# Fitting a minibinder to a betaproteobacterial integrase

A loop tyrosine, next in sequence to an arginine, marked the binding site on this integrase from Betaproteobacteria. The neighbouring strands contributed a tryptophan, a glutamate and further arginines, giving an aromatic and largely basic surface. No binding was measured for this work, and every structure and outcome described is a computed prediction.

Target sequence, possibly a single domain of the protein: MATRKRTRRKPTWERAYRGHVLWLGKARLGRVTLADRGRYTWEAAGRTGAVDDLAKAKQAVEIAVATADKQLDLSR

Starting design, a helical minibinder of 80 residues: SDALIDAAERRLRRLLAAGGGDERSRERALTAVLYALAEVMLEAKVARLNSLAQRRLDGVRDPREYVRRFRRTLEEVVAQ

Predicted starting complex, target first:
Amino acid sequence: MATRKRTRRKPTWERAYRGHVLWLGKARLGRVTLADRGRYTWEAAGRTGAVDDLAKAKQAVEIAVATADKQLDLSR
Amino acid sequence: SDALIDAAERRLRRLLAAGGGDERSRERALTAVLYALAEVMLEAKVARLNSLAQRRLDGVRDPREYVRRFRRTLEEVVAQ
Repeated sequence: MATRKRTRRKPTWERAYRGHVLWLGKARLGRVTLADRGRYTWEAAGRTGAVDDLAKAKQAVEIAVATADKQLDLSR
Repeated sequence: SDALIDAAERRLRRLLAAGGGDERSRERALTAVLYALAEVMLEAKVARLNSLAQRRLDGVRDPREYVRRFRRTLEEVVAQ
């Protein structure tokens, strides 16, 4: 009898209009938007911010999502 | 120009949401339409610039006057 393995899907970044969205399947986890030249805003897990680098904005989204997941695990 | 695309984005989000489907599919559709719209608007500005430049720079022999006219024409097309 074959053992079924539950595989967690990994979040995926997709390009959007003047930005990027982080998806877990069909669920939107966060978003980065080019606001002005050299300025990116980000939103995830009820938090927002702005940075001057796309990679930093994506990282901020990923950190916010990961932090929210840990808080849910610890919350009782 | 940016205002037109922003208004189109808001309207298209409403229309796509009314049409159903999942949010990820709607975002992909919106993205494709908005980039296509932005490309059409850029092409129209380039076509207008070329047309105006042809008329306004034709026969201009003074380099300073040429640059002055080109800059003014470019500013007019960008400002719409």

The starting design met the target mainly through helix 2, whose early turns lay against target W23 and whose later turns reached target Y17. Each variant was made from the current lead, the best design up to that point, and compared with it.

## 1. T31Y

T31Y was expected to hurt binding severely. In the middle of helix 2, the threonine had rested against target A16 and hydrogen-bonded to the backbone of target Y17. With tyrosine there, the binder could not be placed reliably on the target. A position so close to the target's main chain probably lacked room for an aromatic ring.

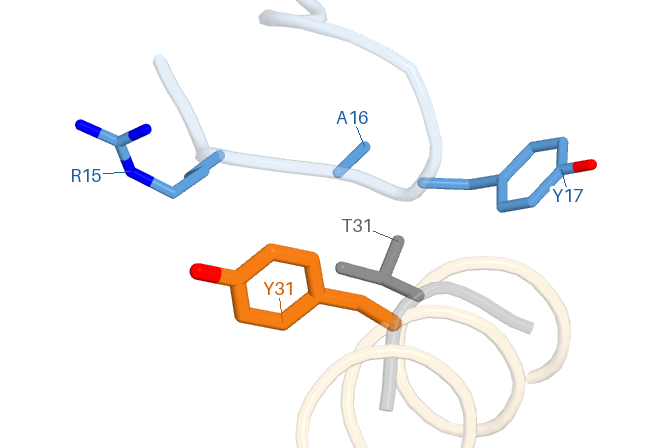
T31Y beside target R15, A16 and Y17, with the old side chain in gray, the new one in orange and target residues in blue. Only one of the repeated predictions is pictured each time, with dashes for its possible hydrogen bonds; a bond that most other predictions lack is treated as absent in the text.

## 2. R24W/R28P

Together, R24W/R28P were expected to hurt greatly, and no dependable bound arrangement emerged. Both helix 2 arginines had formed salt bridges with target E14, while binder R24 also lay against target W23 and hydrogen-bonded to the backbone of target G25. Neither replacement carried a charge, and proline may also have distorted the helix.

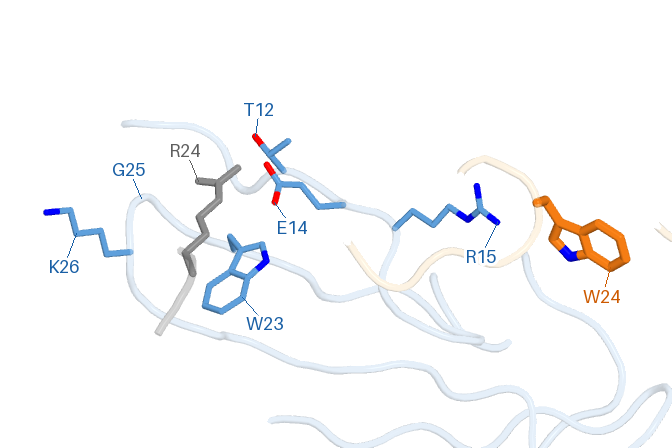
R24W, superimposed on the earlier design's pose, near target E14, W23 and G25.

## 3. E27R

The charge reversal E27R was expected to hurt badly. The helix 2 glutamate had touched target A16, V21 and W23 and formed a salt bridge with target R31. Arginine would bring a longer, positive side chain up to that same partner, so repulsion or crowding plausibly explained why the complex became uncertain.

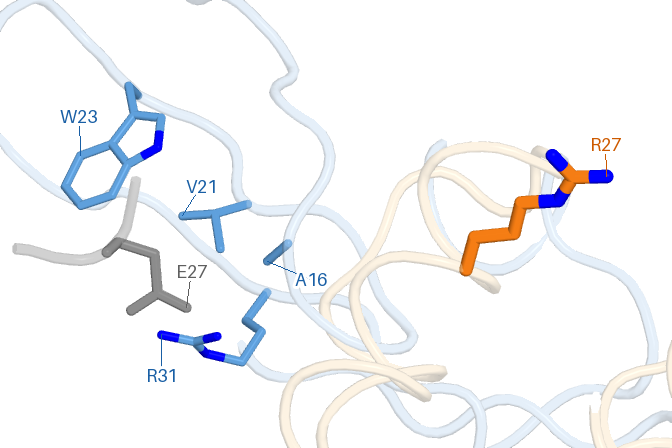
E27R, overlaid on the earlier design's pose, with target A16, V21, W23 and R31.

## 4. R24Q/R28E

R24Q/R28E was expected to hurt by a wide margin, leaving the binding mode unresolved. Glutamine at binder position 24 could still donate hydrogen bonds but could not form a salt bridge with target E14, and glutamate at position 28 would face that acid with a like charge. Either change could have contributed.

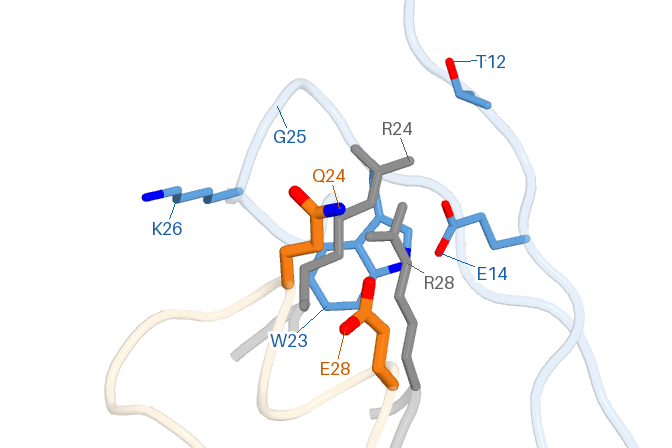
R24Q/R28E, placed on the earlier design's pose, near target E14, W23 and G25.

## 5. D22R/Y35I

Combining D22R/Y35I was expected to hurt severely. Binder D22, in a loop, had leaned on target K26. Binder Y35, in helix 2, had contacted target R15 and Y17, with hydrogen bonds to R15 and the backbone of A16 and R18. The variant gave no trustworthy complex, perhaps because arginine repelled the lysine, or because isoleucine lacked the tyrosine's ring and hydroxyl.

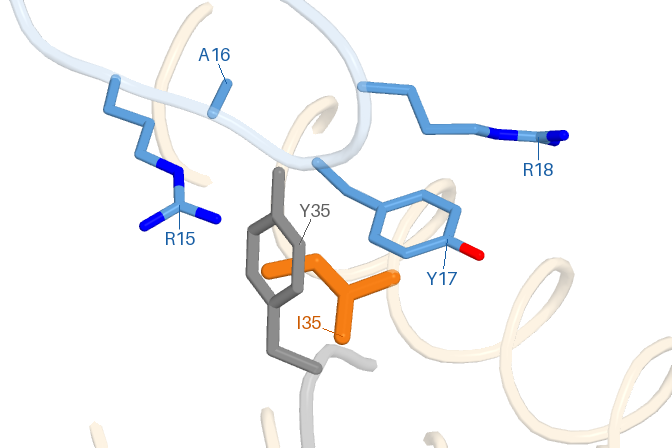
Y35I, superimposed on the earlier design's pose, with target R15, A16, Y17 and R18.

## 6. E23K/A38I

The helix 2 changes E23K/A38I were expected to hurt greatly, and the binder's placement became unreliable. Binder E23 had lain against target W23 and paired with target R28, whereas binder A38 had no consistent contact. A lysine facing arginine offered a simple explanation, although the two changes were not separated.

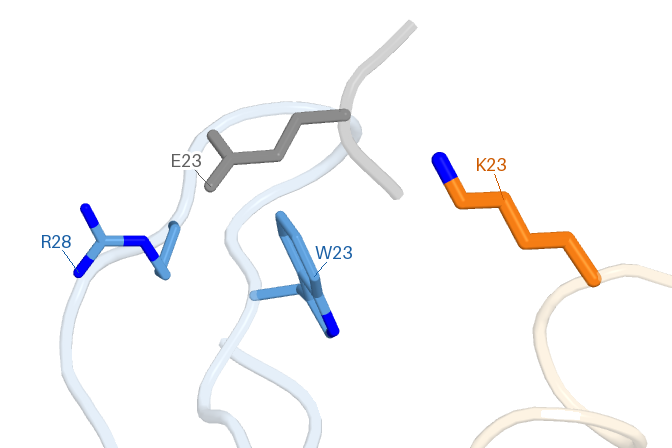
E23K, overlaid on the earlier design's pose, beside target W23 and R28.

## 7. R24M/R28D

R24M/R28D was expected to hurt badly and yielded no credible bound structure. Methionine might have preserved some packing against target W23, but neither new residue could form a salt bridge with target E14, and aspartate would tend to repel it. Every replacement of this arginine pair had fared poorly, suggesting a need for positive charge near E14.

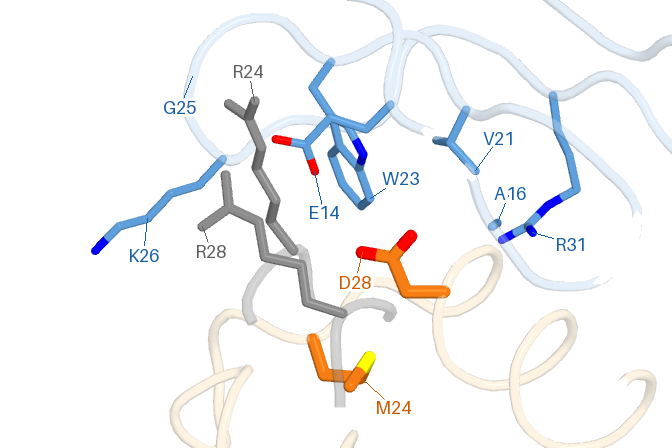
R24M/R28D, placed on the earlier design's pose, with target residues including E14, W23 and G25.

## 8. G20D/T31N

G20D/T31N was expected to help, and it replaced the starting design as the current lead. The loop glycine had made no lasting contact, while the new aspartate grazed the oppositely charged target K26. Binder N31, small and polar like threonine, kept the contact with target A16 and the hydrogen bond to the Y17 backbone.

Helix 3 also joined the interface: binder V46 met target Y17, binder A47 met target R18, and binder N50 hydrogen-bonded to the Y17 backbone. Meanwhile, binder I5 left target Y17, binder E27 left target A16, and binder R13 no longer sat near the like charge of target R31. This rearrangement may have explained the gain, which could not be assigned to either change alone.

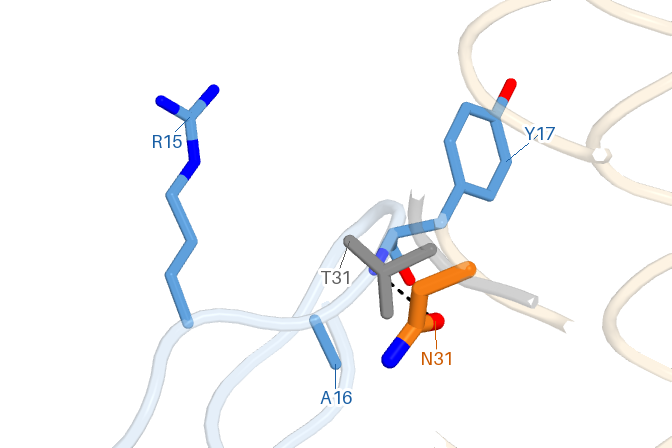
T31N with target R15, A16 and Y17.

## 9. D20G/Y35M

Relative to the current lead, D20G/Y35M was expected to hurt. Restoring glycine removed the loop's light touch on target K26. Methionine still lay against target Y17 but lacked the tyrosine's hydrogen bond to the A16 backbone. Binder N50 also lost its backbone bond, and a new hydrogen bond from binder Q54 to target R31 apparently did not compensate.

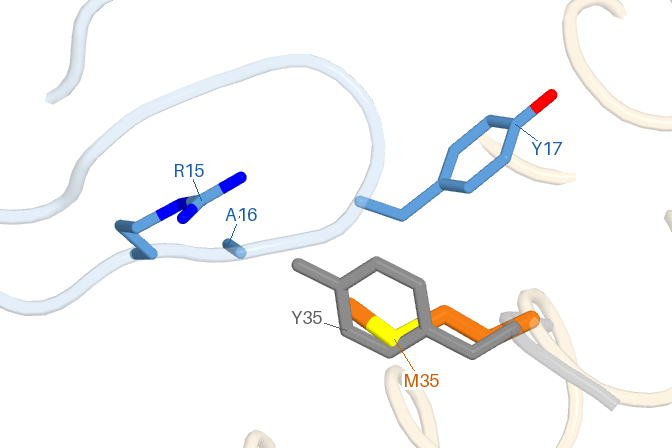
Y35M beside target R15, A16 and Y17.

## 10. V46I

V46I was expected to hurt. Both side chains contacted target Y17 from helix 3, but with isoleucine, binder A47 lost target R18 and binder N50 lost its hydrogen bond to the Y17 backbone. Although binder A38 gained contact with Y17, the extra carbon may have nudged helix 3 out of a close fit.

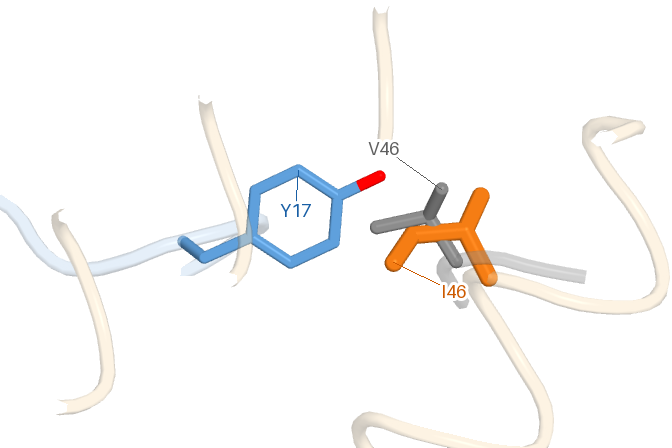
V46I against target Y17.

## 11. N31L/L34F

The pair N31L/L34F, a turn apart on helix 2, was expected to hurt. Binder L31 touched target A16 and Y17 but could not reproduce the asparagine's hydrogen bond, while binder F34 contacted Y17 as leucine had. Binder Y35 also lost its bond to the A16 backbone. Added hydrophobic bulk seemed a poor exchange for these polar contacts.

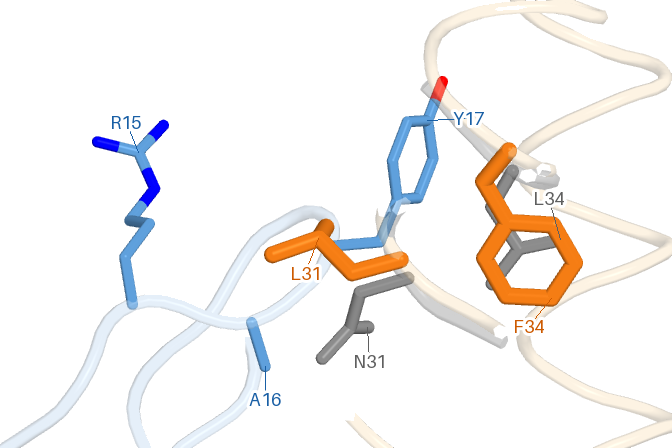
N31L/L34F near target R15, A16 and Y17.

## 12. E27Q

E27Q was expected to help and was carried forward with G20D/T31N in the current lead. Glutamine stayed against target W23 but gave up the glutamate's salt bridges with target R28 and R31, while binder Q54 gained a hydrogen bond to target T33. Neutralizing position 27 may have let helix 3 settle better nearby. Taken with E27R, the result suggested that negative charge was dispensable here, although a long, positive side chain was unwelcome.

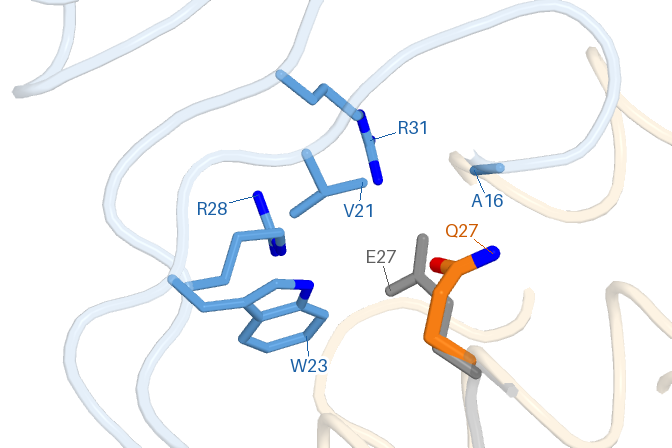
E27Q among target A16, V21, W23, R28 and R31.

## 13. A32R/Q54I

A32R/Q54I was expected to hurt severely. Position 32 on helix 2 made no regular target contact with either side chain. On helix 3, Q54 had rested against target R31 and hydrogen-bonded to target T33, and isoleucine did neither. Binder V46, A47 and N50 also lost contacts with target Y17 and R18, suggesting that helix 3 had loosened despite gains at binder I5, D22 and E23.

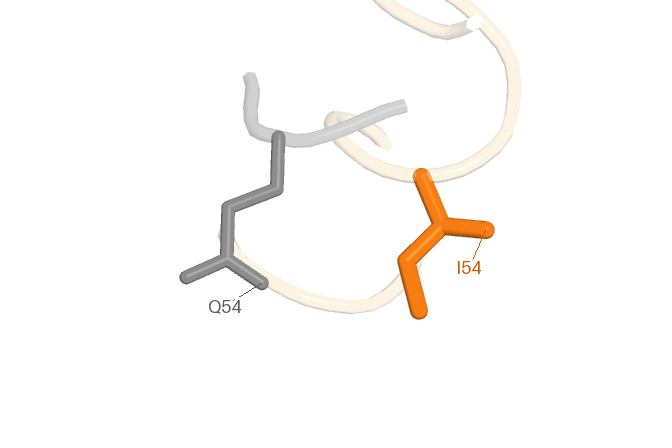
Q54I, with the old binder superimposed on the new pose and no target residue near enough to draw.

## 14. R28Y/Q54E

Introducing R28Y/Q54E was expected to hurt greatly. Tyrosine at binder position 28 forfeited the salt bridge with target E14 and found no other steady partner. Binder E54 paired with target R31 but no longer bonded to target T33, and binder N50 lost its backbone hydrogen bond. The new salt bridge apparently could not offset these losses.

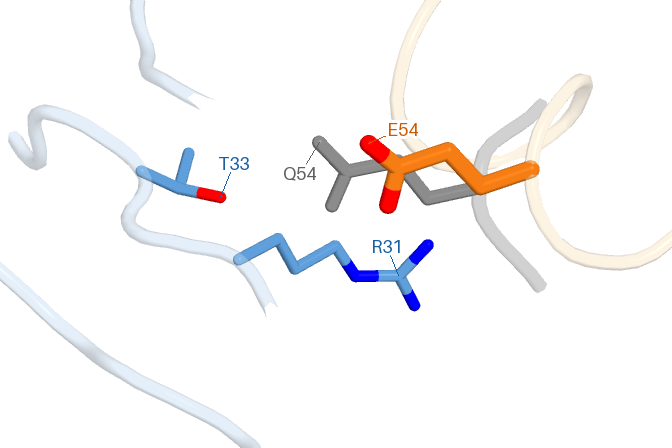
Q54E with target R31 and T33.

## 15. A32R

On its own, A32R was expected to make little difference, and it was not retained. Neither alanine nor arginine engaged the target at this helix 2 position. That tolerance pointed to Q54I as the likely source of the damage in A32R/Q54I.

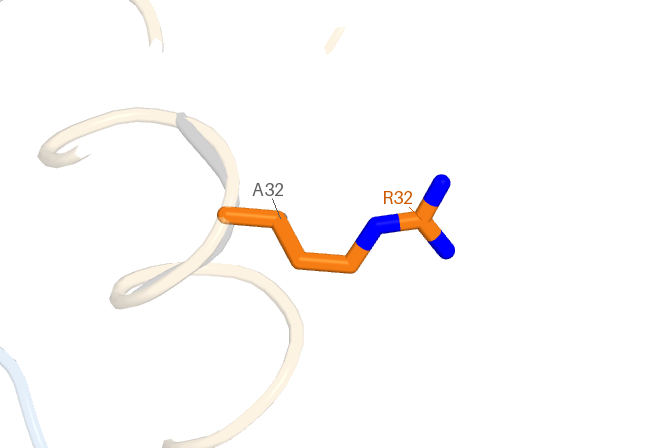
A32R, with no target residue close enough to be shown.

## 16. R64E

R64E was expected neither to help nor to hurt, so the current lead stood. This helix 4 position had no persistent target contact before or after the change. Making the binder more negative away from the interface seemed to offer nothing, even against a basic target.

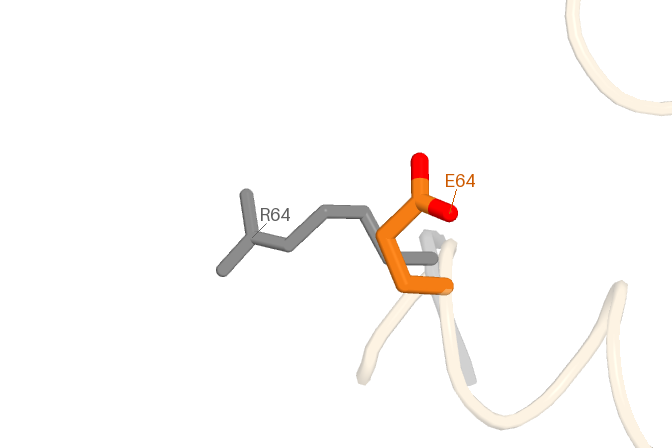
R64E, with no target residue within drawing distance.

## 17. N50D

The helix 3 change N50D was expected to hurt. Aspartate remained against target Y17 but lost the hydrogen bond to its backbone, probably because it lacked the donor group of the asparagine amide. New packing of binder E23 against target R28 and binder A38 against target Y17 did not appear to make up for it.

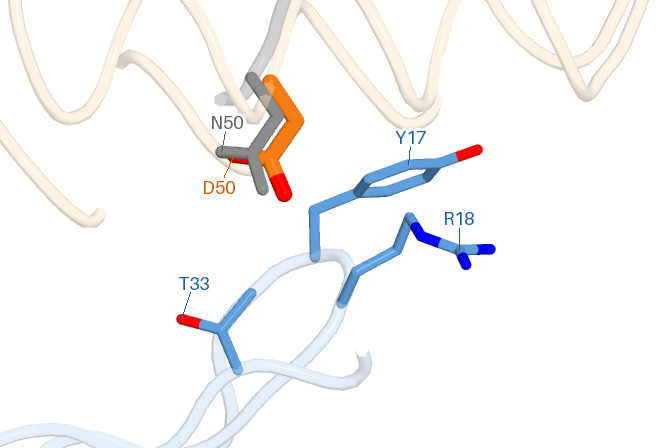
N50D near target Y17, R18 and T33.

## 18. E39R

E39R was expected to hurt badly. Neither side chain at this helix 2 position consistently touched the target, so direct contacts did not explain the result. Elsewhere, binder V46 and A47 parted from target Y17 and R18, and binder R24 from target K26, while binder E23 gained packing against target R28. The charge reversal may have disturbed the binder's helices or its attraction to the basic surface.

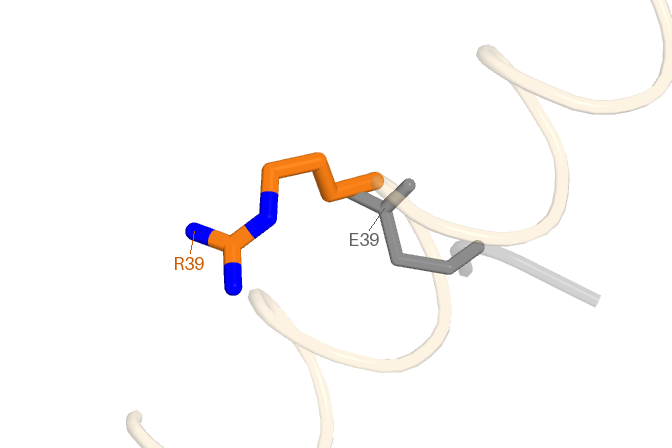
E39R, with no target residue near enough to appear.

## The final design

The best design overall was variant 12, which carried G20D/E27Q/T31N. Together these changes were expected to help greatly relative to the start, and the interface was predicted with confidence. In the final model, binder D20 formed a salt bridge with target K26, and binder D58 formed one with target R28.

Final sequence: SDALIDAAERRLRRLLAAGDGDERSRQRALNAVLYALAEVMLEAKVARLNSLAQRRLDGVRDPREYVRRFRRTLEEVVAQ

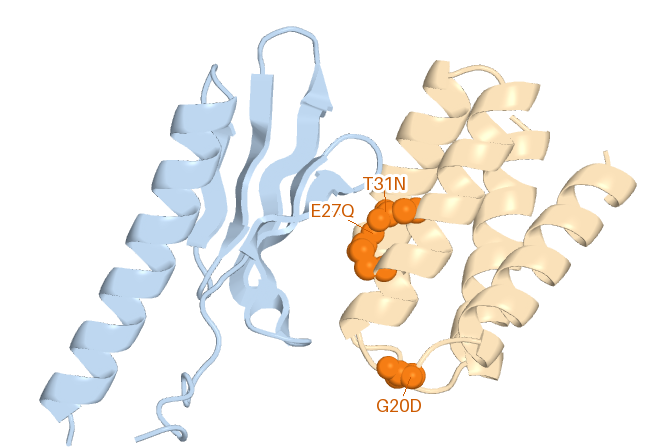
The whole final complex, with the target in pale blue, the binder in pale orange and the side chains of G20D/E27Q/T31N as orange spheres.

## What this target wanted from a binder

The predictions favored a binder that surrounded target Y17 with helices 2 and 3 and hydrogen-bonded to the nearby backbone. This called for a small polar residue at binder position 31, tyrosine at 35 and asparagine at 50, with L34, V46 and A47 supplying close hydrophobic packing. Variants with more bulk at 31 or 46 fared worse.

Around target W23, the favored charges followed the local partner: arginines at binder positions 24 and 28 for target E14, glutamate at 23 for target R28, and acidic loop residues near target K26. These preferences, like that for binder Y35, rested on paired changes and were less certain individually. Neutral glutamine was favored at binder position 27, against target W23, and apparently at 54, where it reached target R31 and T33.

The predictions argued against arginine at binder positions 27 and 39, against removing the positive pair facing target E14, and against trading backbone hydrogen bonds for bulk or charge. Even on this arginine-rich surface, they sometimes preferred a well-placed amide to another salt bridge.